Side-chain substitutions in a nanobody modeled against RNase H

The target is an RNase H from Bacillaceae, and the sequence used may be only one domain of the protein.

Target sequence: MEMMNNSVKILLQTLEEELLKPEVRQSEERLNQLLADDFQEIGSSGRLFDKQDVLDRLPSEKPPKMILSNFSGRELAKDVALTTYSVHHQDKEKYTLRSSIWKKDTSGWRMTFHQGTITSKP

The binder is a 123-residue nanobody, numbered sequentially rather than by an antibody scheme.

Starting nanobody: QVQLQESGGGLVQAGSSLRLACAATGSISSFYRMGWYRQAPGKQRGMVAIIYKSGRTKYADSVKGRFTISRDNAKNTVYLQMNSLKPEDTATYYCHAANLIERDDYWDFEDYWGQGTQVTVSS

Predicted starting complex, target first:
Amino acid sequence: MEMMNNSVKILLQTLEEELLKPEVRQSEERLNQLLADDFQEIGSSGRLFDKQDVLDRLPSEKPPKMILSNFSGRELAKDVALTTYSVHHQDKEKYTLRSSIWKKDTSGWRMTFHQGTITSKP
Amino acid sequence: QVQLQESGGGLVQAGSSLRLACAATGSISSFYRMGWYRQAPGKQRGMVAIIYKSGRTKYADSVKGRFTISRDNAKNTVYLQMNSLKPEDTATYYCHAANLIERDDYWDFEDYWGQGTQVTVSS
């Protein structure tokens, strides 16, 4: 049983990869287009970061080298998707497992939730 | 180091207004965000209002349209104007400031809290 249209899966992977690009992470305009107004992130600290927190954090940080792998997408409901993937943080030689919830509205797909978990390994 | 001192709390009747002030002994212009939180007996501390370094604001749904947060960097002070007060607004109100910091492997907040000021709204 297929849970997600292949074109939607490719699109969401492209959007996840876009969010890893330095030029996107430094663009408030593009981040506003990709993140929902009610966006929340649970950081590895256990702290909640809202959309404004992310808009302020990402442009200020030194762009890290991040490589996405093992992307998976699954439709949870009409116009609602779960994505999961791994990220290799090359600058510090660490790895995270990532999950996001995306919702589609009249403007397109926007991320509503993100959580990253530090892992010691692939 | 940074210390936060609240003032302006008190006992008022429903429908009244109060203005809380939070004076800082350090520079507030560099904080990532500042805000007001409140805690009633037996409840968890909850967000009331946030003002970000950019000037953008965020409010809890229960206070939207009634409360306004503002800051005056020259006076090193953050204010909470509370209008149309209800008995449900009764709580200890805490001033909060935060900086965003990078720990070894993750981002975190460095938090500063005031001692709190009591607001009691009678019917």

The site on the target spans helical residues Q52, D53, D56, R57 and S60, strand residues R47, L48, F49, D50 and K94, and loop residues S44, S45, E61 and K92. All structures here are computed, so every effect on binding is a prediction rather than a measurement. Substitutions are always in the nanobody, and each variant is built on and compared with the best design so far.

1. Y32K, E102D and F109Y together are predicted to destabilize the complex. In the starting nanobody, Y32 in CDR1 hydrogen-bonds to target D53 and the Q52 and D53 backbone. In CDR3, E102 forms a salt bridge with target K92, while F109 rests against target R47 and F49. The variant cannot be placed reliably, so its new contacts are unknown.

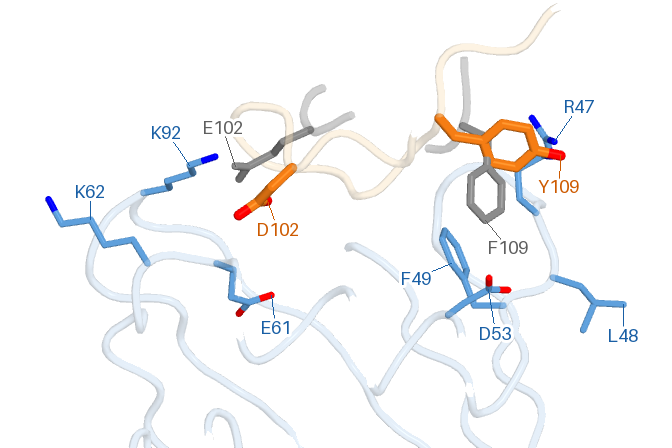
F109Y and E102D laid onto the earlier pose near target R47, F49 and K92, with old side chains gray, new ones orange and target residues blue. Each close-up shows one of several predicted models, with close polar atoms joined by dashes; the discussion ignores those that don't recur across predictions.

2. The CDR3 combination D104E, Y106I and F109S is strongly disfavored by the calculation. Beforehand, the backbone of D104 bonds to target K92, and Y106 lies against target S44, S45 and I118. Removing two aromatic rings plausibly costs packing surface, but no dependable pose emerges to confirm it.

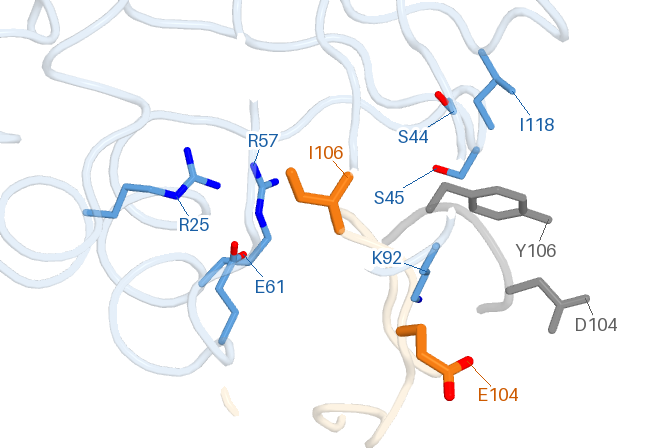
Y106I and D104E laid onto the earlier pose near target S44, S45, K92 and I118.

3. Y52T, in CDR2, is predicted to boost binding. The tyrosine hydrogen-bonds to target D50 and leans on target Q52, whereas threonine makes no lasting contact. Nanobody R56 trades its bond to target Q52 for salt bridges with D50 and D53. Nanobody Y32 gains a bond to target D56 but loses one to the D53 backbone, and nanobody K58 loses its bridge to D50. The gain may come from this rearrangement around the smaller side chain. Y52T is carried forward.

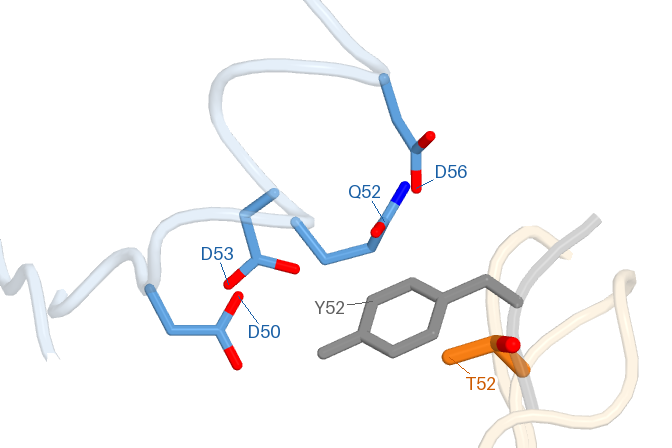
Y52T with target D50, Q52, D53 and D56.

4. The calculation favors Y32H, R33K and T52Y together. In CDR1, histidine keeps the tyrosine's hydrogen bonds to target D53 and D56, and lysine keeps the arginine's salt bridge to D53. The restored Y52 again meets target D50 and Q52. Nanobody K58 regains D50 and nanobody F109 now reaches D53, while nanobody R56 gives up its salt bridges. The acidic patch evidently accepts more than one arrangement of donors and positive charges, though no single substitution can be credited. This becomes the best design so far, with Y52T reversed.

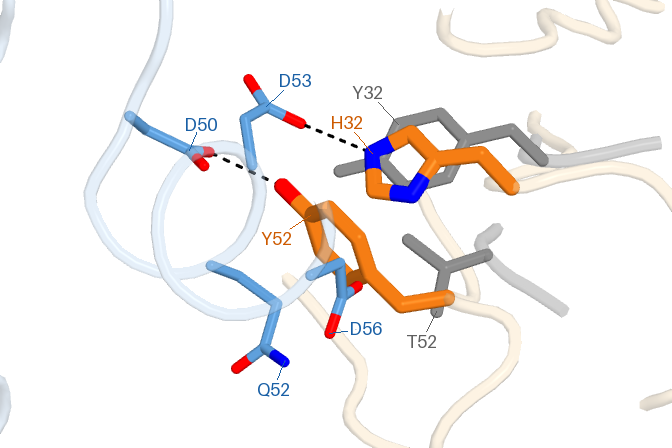
Y32H and T52Y with target D50, Q52, D53 and D56.

5. With D105E, D108F and F109Y in CDR3, predicted binding is greatly diminished. D105 only grazes target K92 and K94, but D108 sits against target S45 and pairs with R47, a salt bridge phenylalanine cannot make. Tyrosine also adds a hydroxyl to the packed ring at 109. The modeled pose is too uncertain to show which matters.

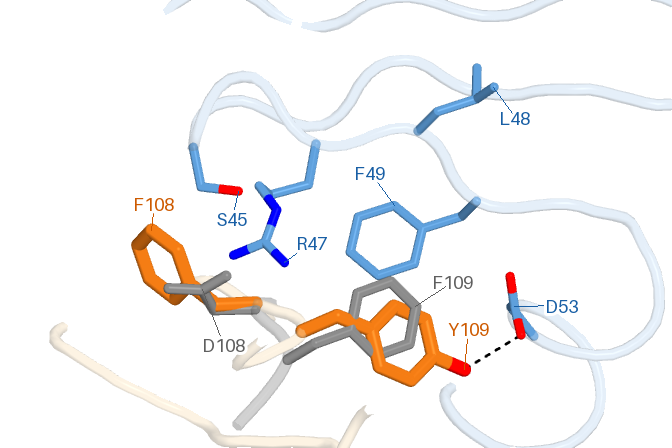
F109Y and D108F with target S45, R47, F49 and D53.

6. L100Y, D108G and F109M, all in CDR3, are predicted to destabilize the complex severely. L100 packs against target F49, D56 and R57; tyrosine leaves F49 and hydrogen-bonds to target D53, while nanobody H32 loses its bonds to D53 and D56. Glycine forfeits the salt bridge to target R47. Methionine keeps R47 and F49 and adds a backbone bond to R47, but misses D53. The new hydrogen bonds apparently do not repay these losses.

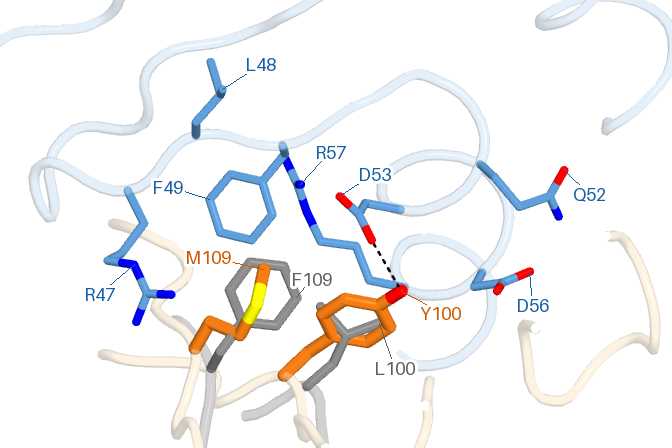
L100Y and F109M with target R47, F49, D53, D56 and R57.

7. K33N, E102R and W107Y are heavily disfavored by the calculation. Neutral asparagine loses the salt bridge to target D53. E102 is by now only skimming target E61 and K62, and its arginine replacement lands near target K92, a like charge. At 107 in CDR3, tyrosine retains tryptophan's backbone bond to target S45 and its packing with F49, R57 and E61. Nanobody H32 and L100 also shed contacts. The charge changes are plausible causes, though neither is isolated.

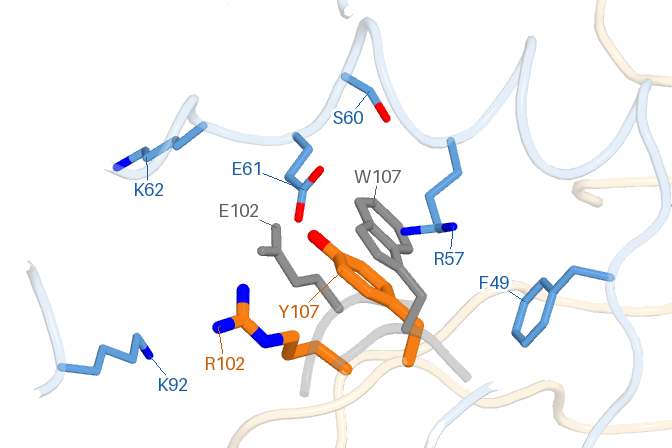
W107Y and E102R with target F49, R57, E61 and K92.

8. Combining H32N, K33Y and Y52A is predicted to diminish binding sharply. Asparagine loses histidine's bonds to target D53 and D56. Tyrosine at 33 bonds to both, but supplies no positive charge. Alanine leaves target D50 and Q52, and the bridge from nanobody K58 to D50 disappears. Since losing Y52 was favorable in variant 3, the CDR1 changes look the likelier problem, although alanine is not threonine and the background differs.

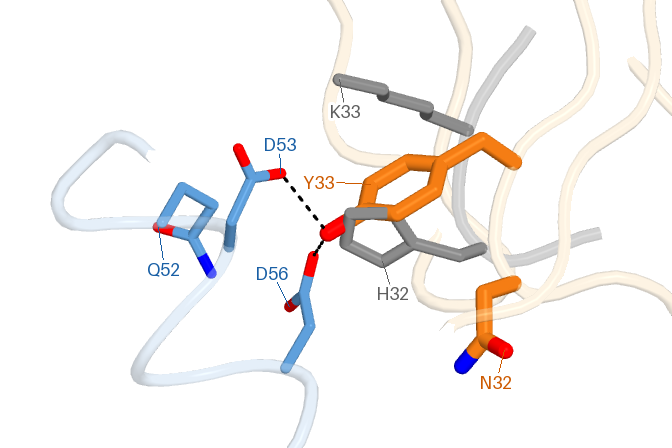
H32N and K33Y with target Q52, D53 and D56.

9. F109L alone is predicted to destabilize the complex. Leucine still packs against target R47 and F49, and its backbone gains a hydrogen bond to R47, but it no longer reaches target D53. This suggests that hydrophobicity is not enough here: a broad, flat ring may cover the phenylalanine and arginine surfaces better than a branched chain.

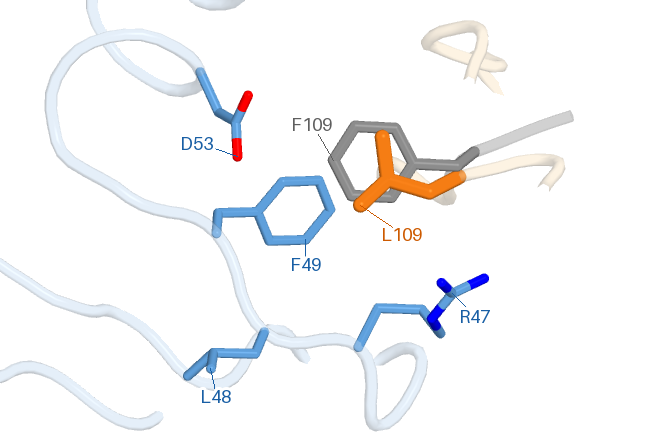
F109L with target R47, L48, F49 and D53.

10. The calculation strongly disfavors H32R, D108L and F109E. Arginine replaces the compact donor at target D53 and D56, leucine removes the charge paired with target R47, and glutamate puts a carboxylate where a ring met target F49 and D53. That last pairing looks chemically poor, but the variant has no trustworthy pose to check it against.

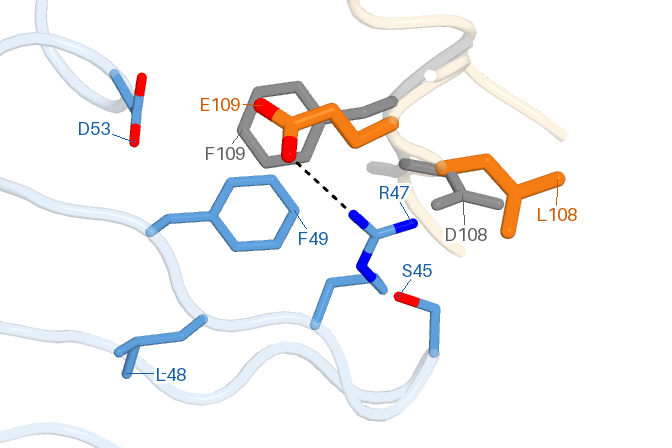
F109E and D108L with target S45, R47, F49 and D53.

11. H32R, D105K and W107N are predicted to weaken the complex greatly. Besides altering the donor facing target D53 and D56, they put a positive charge at a position near target K92 and K94 and remove the large ring lying against target F49, R57 and E61. Repulsion and lost packing are reasonable guesses, as the binding geometry is unresolved.

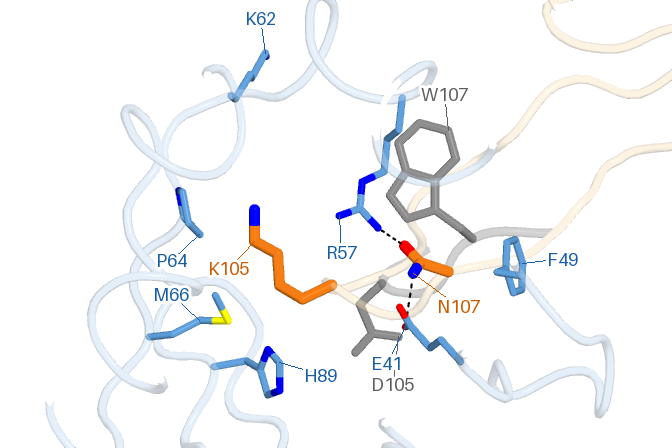
W107N and D105K with target residues including F49, R57 and K62.

12. Predicted binding falls steeply with K33R, Y52R and F109P. Arginine at 33 already paired with target D53 in the starting design, so it is the least suspect. Y52R removes the ring beside target D50 and Q52, while proline removes the one on target R47 and F49 and constrains the CDR3 backbone. The model settles on no clear placement.

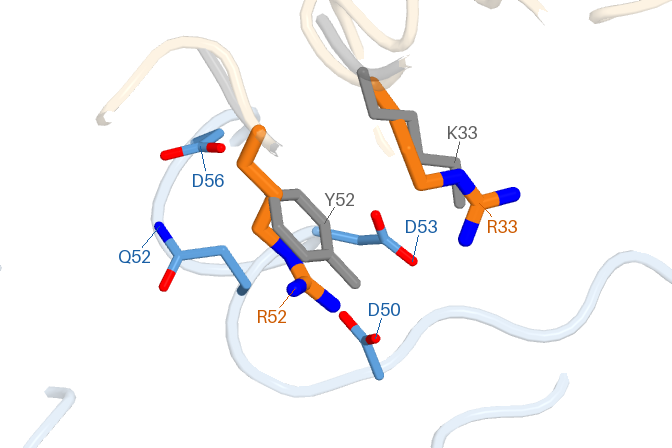
Y52R and K33R laid onto the earlier pose near target D50, Q52, D53 and D56.

13. Y106L, D108E and F109L are strongly disfavored by the calculation. Leucine at 106 meets target I118 instead of S44 and S45. Glutamate at 108 keeps the charge yet loses the bridge to target R47, and L109 behaves as in variant 9. The penalty exceeds that of F109L alone, implying an added cost from one or both of the other substitutions. At 108, side-chain length may matter as well as charge.

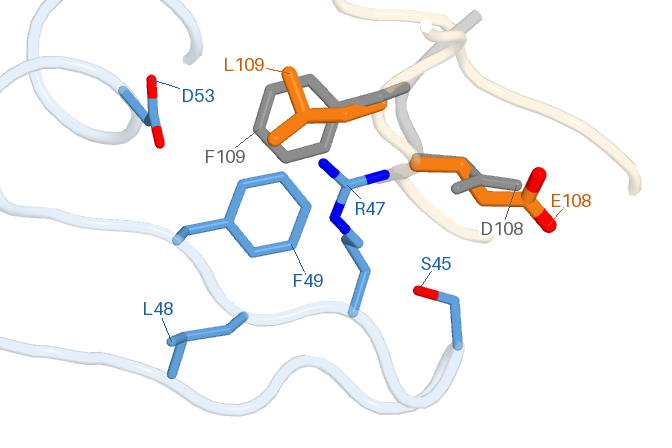
F109L and D108E with target S45, R47, F49 and D53.

14. R56G, in CDR2, leaves predicted binding essentially unchanged. The arginine hydrogen-bonds to target Q52, and glycine has no persistent contact. That bond seems to contribute little in this design, perhaps because water serves both groups about as well. The substitution is not kept.

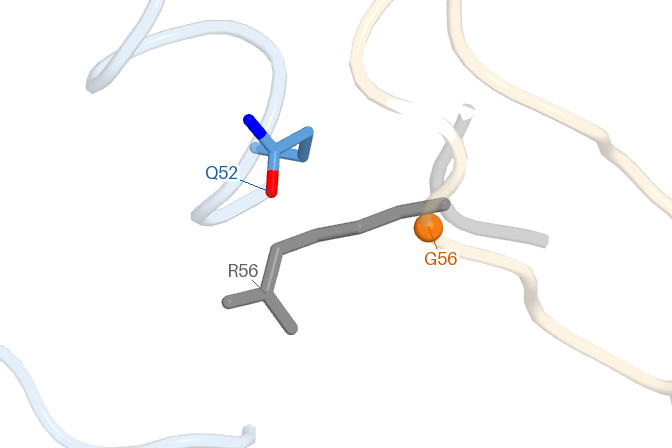
R56G with target Q52.

15. S54N, R56S and E102R together are predicted to stabilize the complex. In CDR2, position 54 only brushes target Q52 before and after, and S56 gives up the dispensable bond to it. R102 turns a marginal contact into a salt bridge with target E61, and nanobody W107 gains a hydrogen bond to E61. Those contacts are the likeliest explanation, but E102R is not tested alone, and in variant 7 it sat near target K92 instead. Its value appears to depend on context. All three substitutions are carried forward.

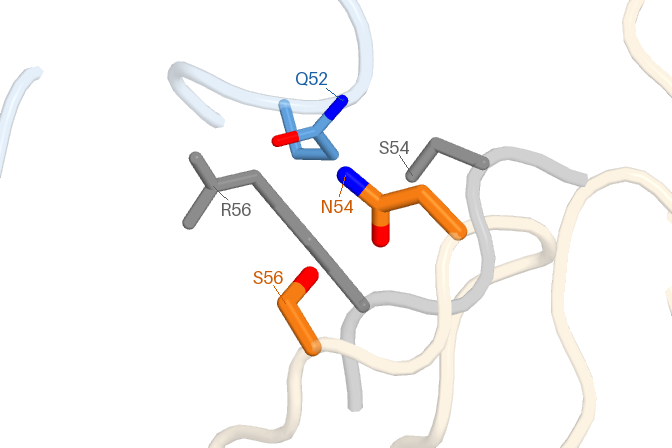
R56S and S54N with target Q52.

16. The calculation is about indifferent to T57I in CDR2 with D104G and E110D in CDR3. None of these positions holds a consistent target contact before or after, which fits the neutral result. The best design so far stays as it is.

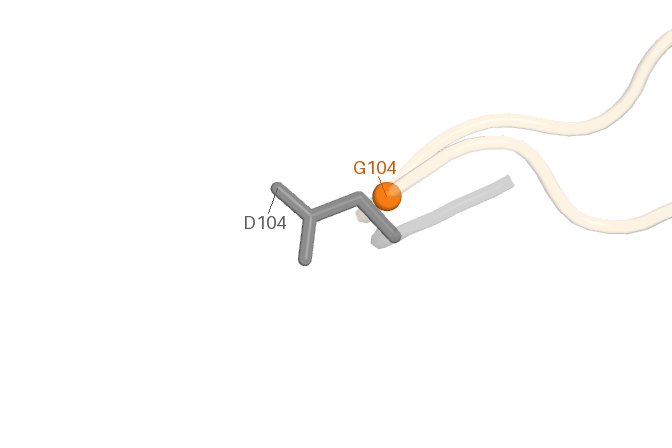
D104G, with no target residue close enough to be drawn.

The overall best design is variant 15, which differs from the start by Y32H, R33K, S54N, R56S and E102R. It is strongly favored over the starting nanobody, and its interface is modeled with confidence.

Final nanobody: QVQLQESGGGLVQAGSSLRLACAATGSISSFHKMGWYRQAPGKQRGMVAIIYKNGSTKYADSVKGRFTISRDNAKNTVYLQMNSLKPEDTATYYCHAANLIRRDDYWDFEDYWGQGTQVTVSS

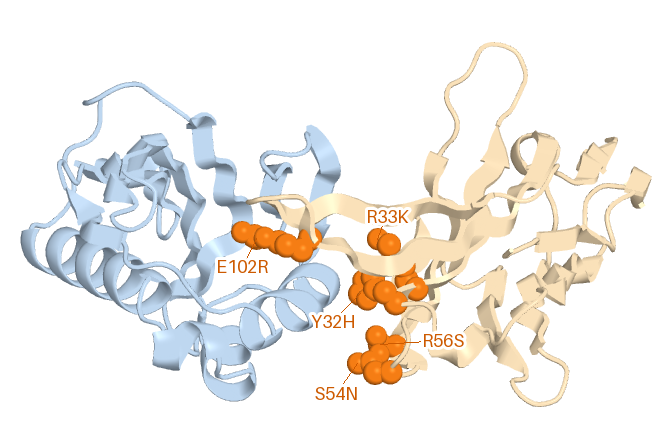
The final complex, with the target pale blue, the nanobody pale orange and side chains that differ from the start as orange spheres.

For this target, the predictions favor hydrogen-bond donors and positive charges facing its acidic patch: nanobody H32 at target D53 and D56, K33 at D53, and Y52 and K58 at D50, though threonine at 52 supports an alternative arrangement. They favor large nonpolar or aromatic side chains in CDR3, with nanobody L100, W107 and F109 around target F49 and Y106 against target S44 and S45. Around these, the favored design matches charges, pairing nanobody D108 and D111 with target R47, D105 with K94, and R102 with E61.

The calculations argue most directly against replacing nanobody F109: every variant that does so is disfavored, including the single change to leucine. Replacing D108, shrinking Y106 or W107, and neutralizing K33 also look risky, although that evidence comes only from combined substitutions. Nanobody positions 56, 57, 104 and 110 appear tolerant of the changes tried.